# Binding the strands and loops of a tick gamma-glutamylcyclotransferase

The surface to be covered is a patch of strands and neighbouring loops on gamma-glutamylcyclotransferase from Rhipicephalus, where nonpolar and charged side chains lie side by side. Our binder is a 71-residue minibinder. None of its variants has been made or assayed; structures and outcomes alike are computed.

Target sequence: MATSSSAGKGHSPDDVLYFAYGSNMWSHRVRIRNPTAKFFDIAELEGYYVDFVDDFKSWQGAAAILKKSTERTTHGVVWTIPKRDIHNLDRQEKEYEAANVTVKLPSGDKVDCRTYFYLTSRPGKENMPSLLYKAVIVAGAIEHKLPNSYIQELMKIPDNGKTQDSNIGVDIDKLRSYVNGYLSL

Starting binder: MSKNGEIRIFEVNWYTVNGDKKNPRVKDIDSTESIEEVAKKFVREVKAEQKDLGIFSKPEYKGIREIPRED

Co-folded model of the target and the binder:
């Protein structure tokens, strides 16, 4: 069992810490399928950056993956999810594989989190997320006040301009309000 | 070579520990390998990646088929 205690923050042993780096950074997205998710902290995952691969029908574009790079750092959001509810997250992330990673909190404390990696046997072509998908990621980063330099990096990701939601249930009006002044939907 | 520089595309069937099916596509350029050899390489590469990333969900290979190119 991974220890949850740290000098500055704790959580119930009945909870799982979950590190989100993509669409699940936005509370209005993660809670569609995981209504018991509670914000824990922001965090850094060193040695990885976010890239986009494949073509996911639900998002009408590439999906976020973590790629190793010793010089890069991924910023994200840590949620608590009750252990009894983790199956909802696994179902949402059915195209991904669960793993544990160590992330660094703003305090400097390190915590072990569940996260999700996308396995592919072949590198794809450069793929673009949909504008909708990118906007949800940016909204999550804005909501939790990830570093401005990182939000600017996310905004620079090329996208395919598509804004339709293929039955995920994104609240478009709320999304627009979060990204107002950053992206135009 | 099976074809003169032609890309061969395979669809692989995986099952996650939750029983969900995954169908990744494998691109194989200038390959003369049999479909069985392609499958063995795919499984080996994925298992190595799983170990490297510390993935604890353990999906299982369930089959492979060659599919037409998308042009």
């Amino acid at each position: 069992m991974a220890t949850s205690s740290s000098a500055g923050k704790g959580h119930s042993p009945d909870d799982v810490l979950y590190f989100a780096y993509g669409s699940n950074m936005w509370s209005h997205r993660v809670r569609i399928r995981n209504p018991t998710a509670k914000f824990f902290d922001i965090a850094e995952l060193e040695g990885y950056y976010v890239d986009f691969v494949d073509d996911f029908k639900s998002w009408q574009g590439a999906a976020a993956i973590l790629k190793k790079s010793t010089e890069r750092t991924t910023h994200g959001v840590v949620w608590t999810i009750p252990k009894r509810d983790i199956h909802n997250l696994d179902r949402q992330e059915k195209e991904y594989e669960a793993a544990n990673v160590t992330v660094k909190l703003p305090s400097g404390d390190k915590v072990d989190c569940r996260t999700y990696f996308y396995l592919t046997s072949r590198p794809g072509k450069e793929n673009m997320p949909s504008l909708l998908y990118k906007a949800v990621i940016v909204a999550g980063a804005i909501e939790h006040k990830l570093p401005n330099s990182y939000i600017q990096e996310l905004m620079k990701i090329p996208d395919n301009g598509k804004t339709q939601d293929s039955n995920i249930g994104v609240d478009i009006d709320k999304l627009r309000s979060y990204v107002n002044g950053y992206l135009s939907l | 070579m099976s074809k003169n520089g032609e890309i061969r595309i395979f669809e692989v069937n995986w099952y996650t520990v939750n029983g969900d099916k995954k169908n990744p596509r494998v691109k194989d350029i200038d390959s003369t390998e049999s479909i069985e050899e392609v499958a063995k390489k795919f499984v080996r590469e994925v298992k190595a990646e799983q170990k490297d990333l510390g993935i604890f969900s353990k999906p299982e290979y369930k089959g492979i088929r060659e599919i037409p190119r998308e042009d």

Each mutant is built from, and compared with, the best design so far, which we call the template. Edits always refer to the binder.

## The binder's helix and strands

Take F42K, in the helix. The starting binder has no reliable placement on the target, so we cannot say what F42 touches. In which direction does this edit push predicted binding?

Result: Downward. The mutant cannot be placed reliably either, so contacts offer no explanation. The template stays.

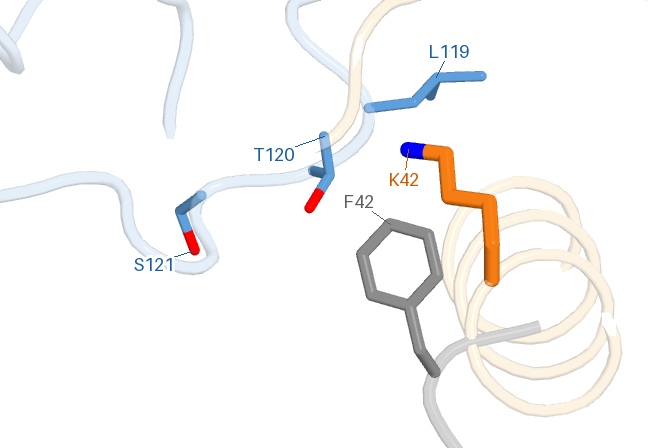
F42K with target L119, T120 and S121, showing the old side chain in gray, the new one in orange and target residues in blue. Each close-up shows one of several predicted models, with close polar atoms joined by dashes; some don't hold up in repeat predictions, and the text doesn't count them.

How does K22M+K27E+L53S alter the way the binder recognises the target? The first two positions lie in strand 2 and the third in the helix, all without known contacts.

Result: Predicted recognition worsens. Placement remains uncertain, no single edit can be blamed, and we keep none.

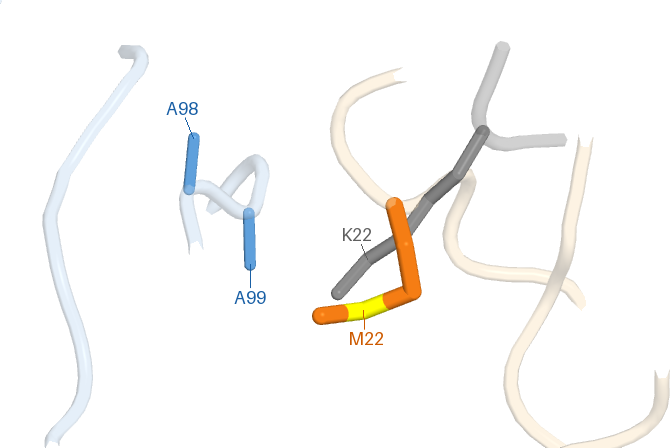
K22M with target A98 and A99, the old binder overlaid on the new pose.

Weaker or stronger: the binder with I9R+K27Q? These positions, in strands 1 and 2, likewise have no established partners.

Result: Far stronger, by prediction, and this becomes the template. The binder now has a defined pose, with Q27 resting against target T120 and S121 and hydrogen bonding to S121. Binder R9 makes no consistent contact. Glutamine's neutral amide plausibly suits this polar loop, although neither edit is tested alone.

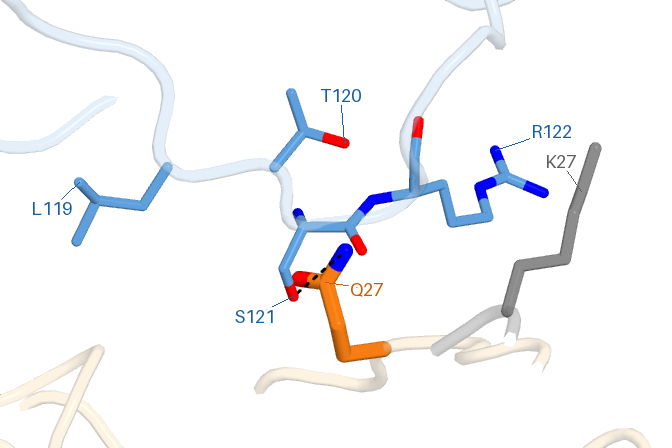
K27Q with target L119, T120, S121 and R122, the old binder overlaid on the new pose.

## Around target F117 and L119

Binder V46, in the helix, has no lasting contact with the target. Does V46K leave the target bound more firmly than the template does?

Result: No, about as firmly in the model, so the template stays. The lysine hydrogen bonds to the backbone of target L119, and binder R25 meets target T120. However, binder W14 leaves target L119, and binder D52 and L53 leave target K68. The changes may cancel.

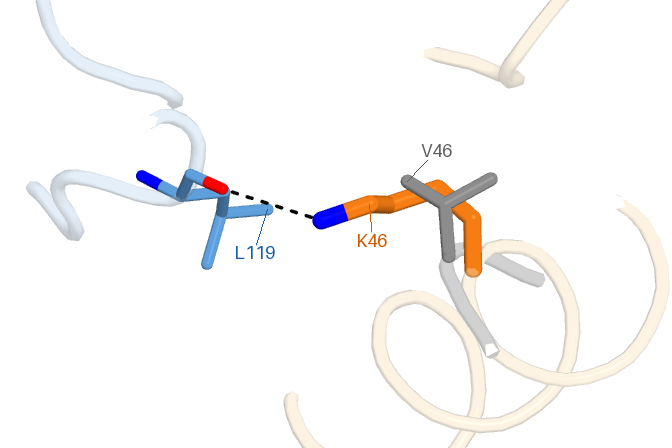
V46K with target L119.

Binder I55, in the loop after the helix, nestles against target E97, F117 and L119. Would you expect I55G to help the binder engage?

Result: No, it is predicted to hinder engagement severely, and we discard it. The binder loses its defined pose. Glycine probably both empties a hydrophobic contact and loosens the loop.

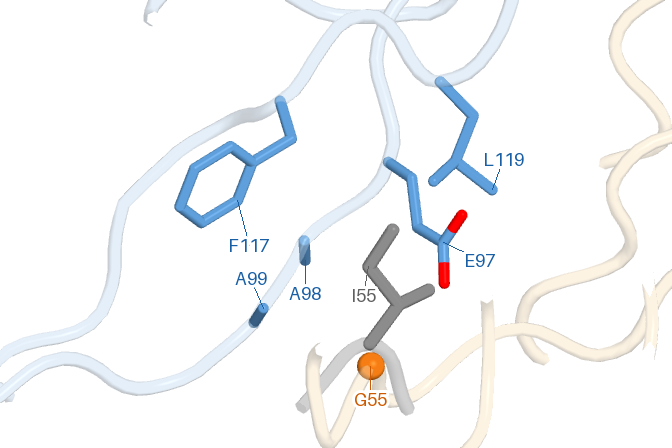
I55G with target E97, A98, A99, F117 and L119.

In the helix, V46 has no regular partner and Q50 lies against target L119, while the binder's loop residue G54 grazes target A99 and N100. Would V46K+Q50M+G54N be a gain or a loss for binding?

Result: A large predicted gain, and all three edits enter the template. Binder K46 hydrogen bonds to the backbone of target L119, while M50 lies against that leucine. Binder N54 forms backbone hydrogen bonding with target N100.

Elsewhere, binder R25 bonds to the backbone of target Y96, and binder D30 and F56 reach target P123 and R114, respectively. The contacts lost with V46K alone are lost again. Methionine may suit a leucine neighbour better than glutamine does, and asparagine may steady the loop, but their contributions are not separated.

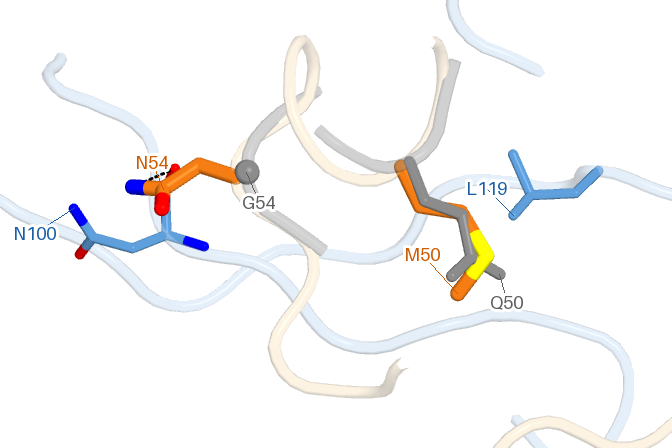
G54N+Q50M with target N100 and L119.

Binder Q27 touches target T120 and bonds to the backbone of S121, while binder L53 sits against target Y48 and F117. In which direction does Q27E+L53F push modelled binding?

Result: Steeply downward, so the template holds. Binder E27 only skims the target loop, and F53 exchanges target Y48 for K68 while keeping F117. Glutamate's side chain cannot donate a hydrogen bond as glutamine's can, and phenylalanine may be too bulky. Either could be responsible.

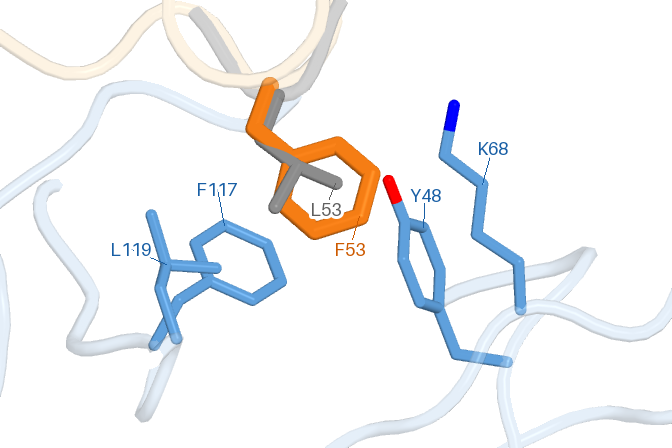
L53F with target Y48, K68, F117 and L119.

Binder M50 leans on target L119. How does M50W alter recognition?

Result: Computed recognition worsens, and methionine stays. Tryptophan reaches target E97 as well as L119, and binder L53 also meets L119. Binder R25 trades its bond to target Y96 for a salt bridge with E95 and contact with T120, while binder Q27 loses its hold on target T120 and S121. The large ring seems to gain contacts at the price of disturbing strand 2.

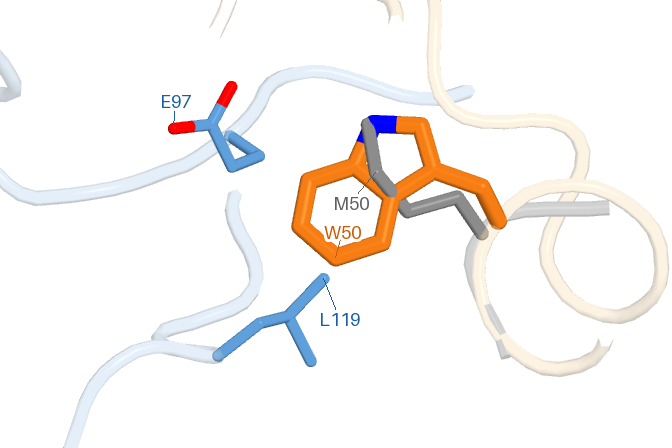
M50W with target E97 and L119.

## Strand 2 and the helix

Binder D28, in strand 2, lies against target R122 and P123, and binder K46 bonds to the backbone of target L119. Weaker or stronger: the binder with D28I+K46M?

Result: Weaker, by prediction, and the pair is set aside. Binder I28 keeps the same neighbours, while M46 touches target L119 without the hydrogen bond. That missing bond is a possible cause, though this mutant alone cannot establish it.

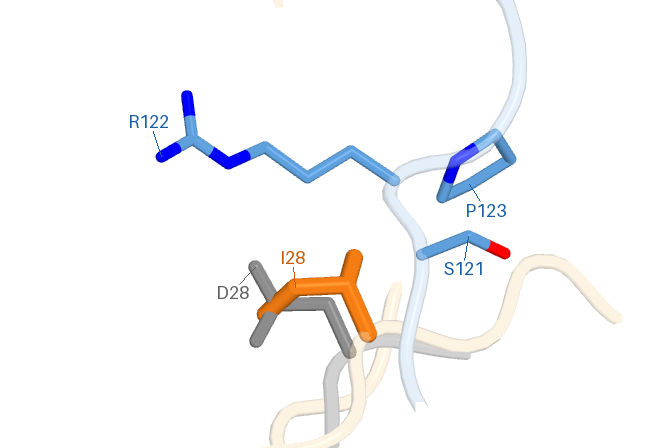
D28I with target S121, R122 and P123.

Binder V26, in strand 2, brushes target T120, and binder L53 spans target Y48 and F117. Does V26N+L53I leave the target bound more firmly?

Result: No, less firmly in the model, so we keep the template. Binder N26 remains peripheral, and I53 retains target F117 but loses Y48. Binder R25 gains target T120, but Q27 loses its bond to target S121. Isoleucine's different branching may fit poorly, though the asparagine could also contribute.

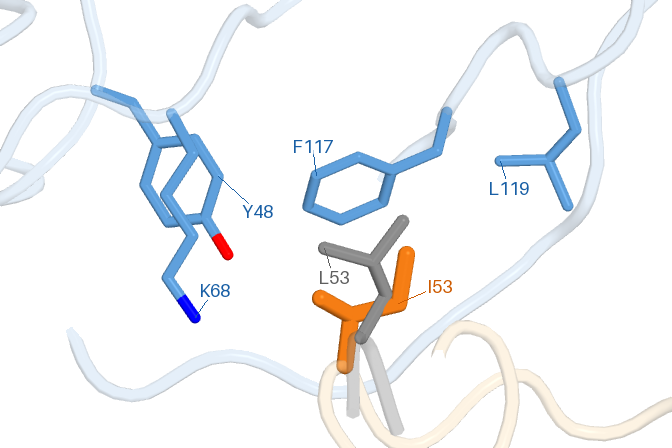
L53I with target Y48, K68, F117 and L119.

## The binder's loop and the wider interface

Binder F56, in the loop, covers target A98, A99, N100 and R114 and shares a backbone hydrogen bond with A98. Would you expect F56N to help engagement?

Result: No, predicted engagement suffers greatly, and phenylalanine stays. Asparagine keeps the backbone bond and contact with target A98 and adds a hydrogen bond to N100, but gives up the broader packing. A new polar bond apparently cannot replace the ring's surface.

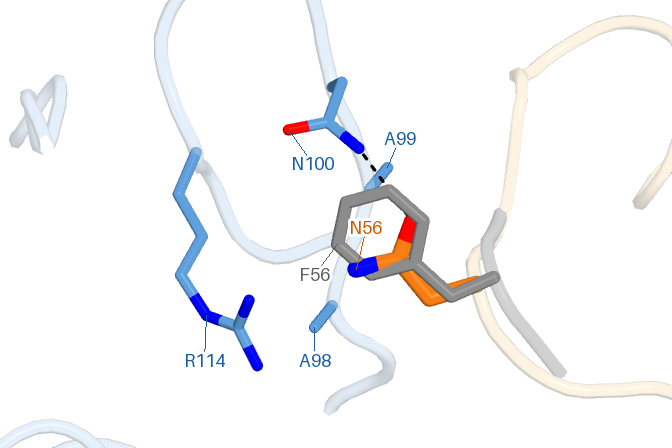
F56N with target A98, A99, N100 and R114.

Binder K46 reaches from the helix to the backbone of target L119. Would K46V be a gain or a loss?

Result: A predicted loss, so lysine remains. Valine finds no stable partner, which suggests that the hydrogen bond matters here. Since V46K made little difference in an earlier template, its value seems to depend on the surrounding residues.

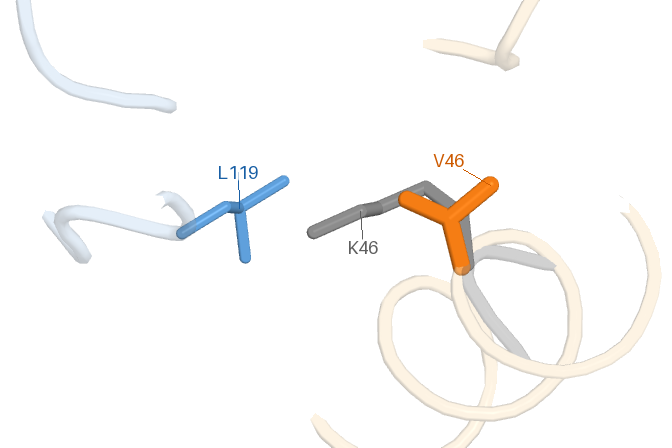
K46V with target L119.

Binder I29, in strand 2, just grazes target P123. Binder K46 bonds to target L119, and binder L53 contacts target Y48 and F117. In which direction does I29L+K46L+L53V push predicted binding?

Result: Sharply downward, and nothing is carried forward. Binder L29 has no consistent contact, L46 meets target L119 without a hydrogen bond, and V53 misses target Y48. Binder W14 shifts from target T120 to L119, and binder D30 leaves target P123. Several losses probably add together.

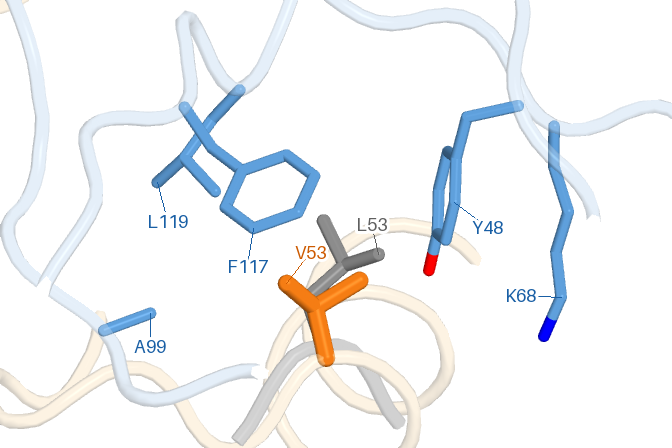
L53V with target Y48, K68, A99, F117 and L119.

The binder's helical E49 and loop residue S57 lightly touch target L119 and E97, respectively, while L53 rests on target Y48 and F117. How does E49Q+L53F+S57L alter recognition?

Result: Modelled recognition is far worse, with no dependable pose, and the template stands. Both mutants containing L53F fare badly, which hints at crowding, but neither isolates that edit.

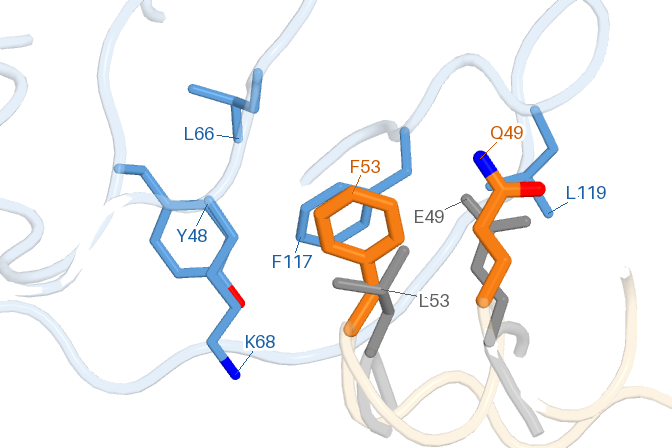
L53F+E49Q with target Y48, L66, K68, F117 and L119.

Binder D28 sits against target R122 and P123. Weaker or stronger: the binder with D28I alone?

Result: Stronger, by prediction, and it becomes the template. Isoleucine touches the same residues, perhaps matching the proline ring and the arginine's aliphatic stem better than aspartate does. The gain comes despite binder R9 approaching the like-charged target R122. It also points to K46M as the liability in D28I+K46M.

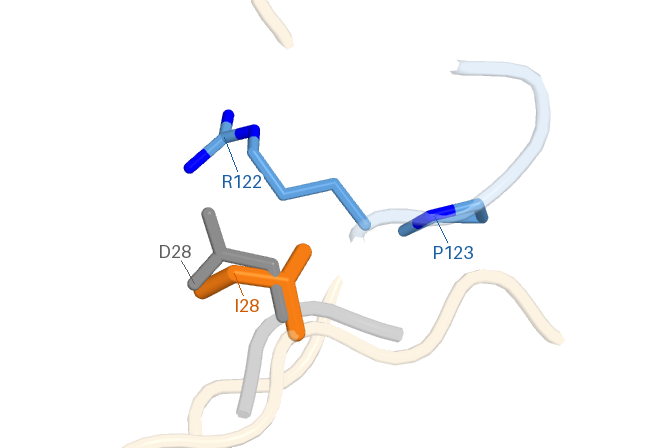
D28I with target R122 and P123.

## The interface as a whole

The best design of the series carries I9R+K27Q+D28I+V46K+Q50M+G54N. It is predicted to bind far better than the start, with a confidently modelled interface.

Its sequence: MSKNGEIRRFEVNWYTVNGDKKNPRVQIIDSTESIEEVAKKFVREKKAEMKDLNIFSKPEYKGIREIPRED

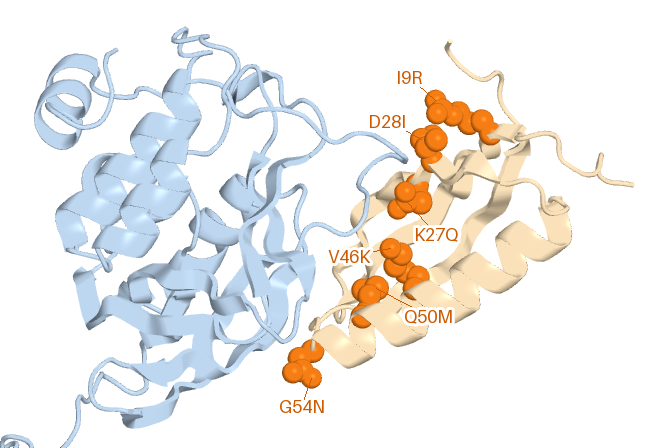
The whole final complex, with the target pale blue, the binder pale orange and side chains that differ from the start as orange spheres.

What does this target want? The predictions favor a hydrophobic centre: binder I55 against target E97, A99, F117 and L119, and an aromatic F56 across target A98 to N100 and R114. Beside these, they favor leucine at binder position 53, reaching target Y48 and F117, and methionine at 50, against target L119.

Around that centre, they favor hydrogen bonds to the target's backbone, from binder Q27, K46, N54 and F56 to target S121, L119, N100 and A98, respectively. Binder R25, never varied, adds backbone bonds and a salt bridge to target E97. At binder position 28, nonpolar isoleucine is preferred over aspartate, even beside an arginine.

The predictions argue against stripping the large nonpolar side chains from binder positions 55 or 56, placing tryptophan at 50, or replacing K46 with a nonpolar residue. Glutamate at 27 and substitutes for L53 also look unfavorable, though that evidence comes only from combined edits.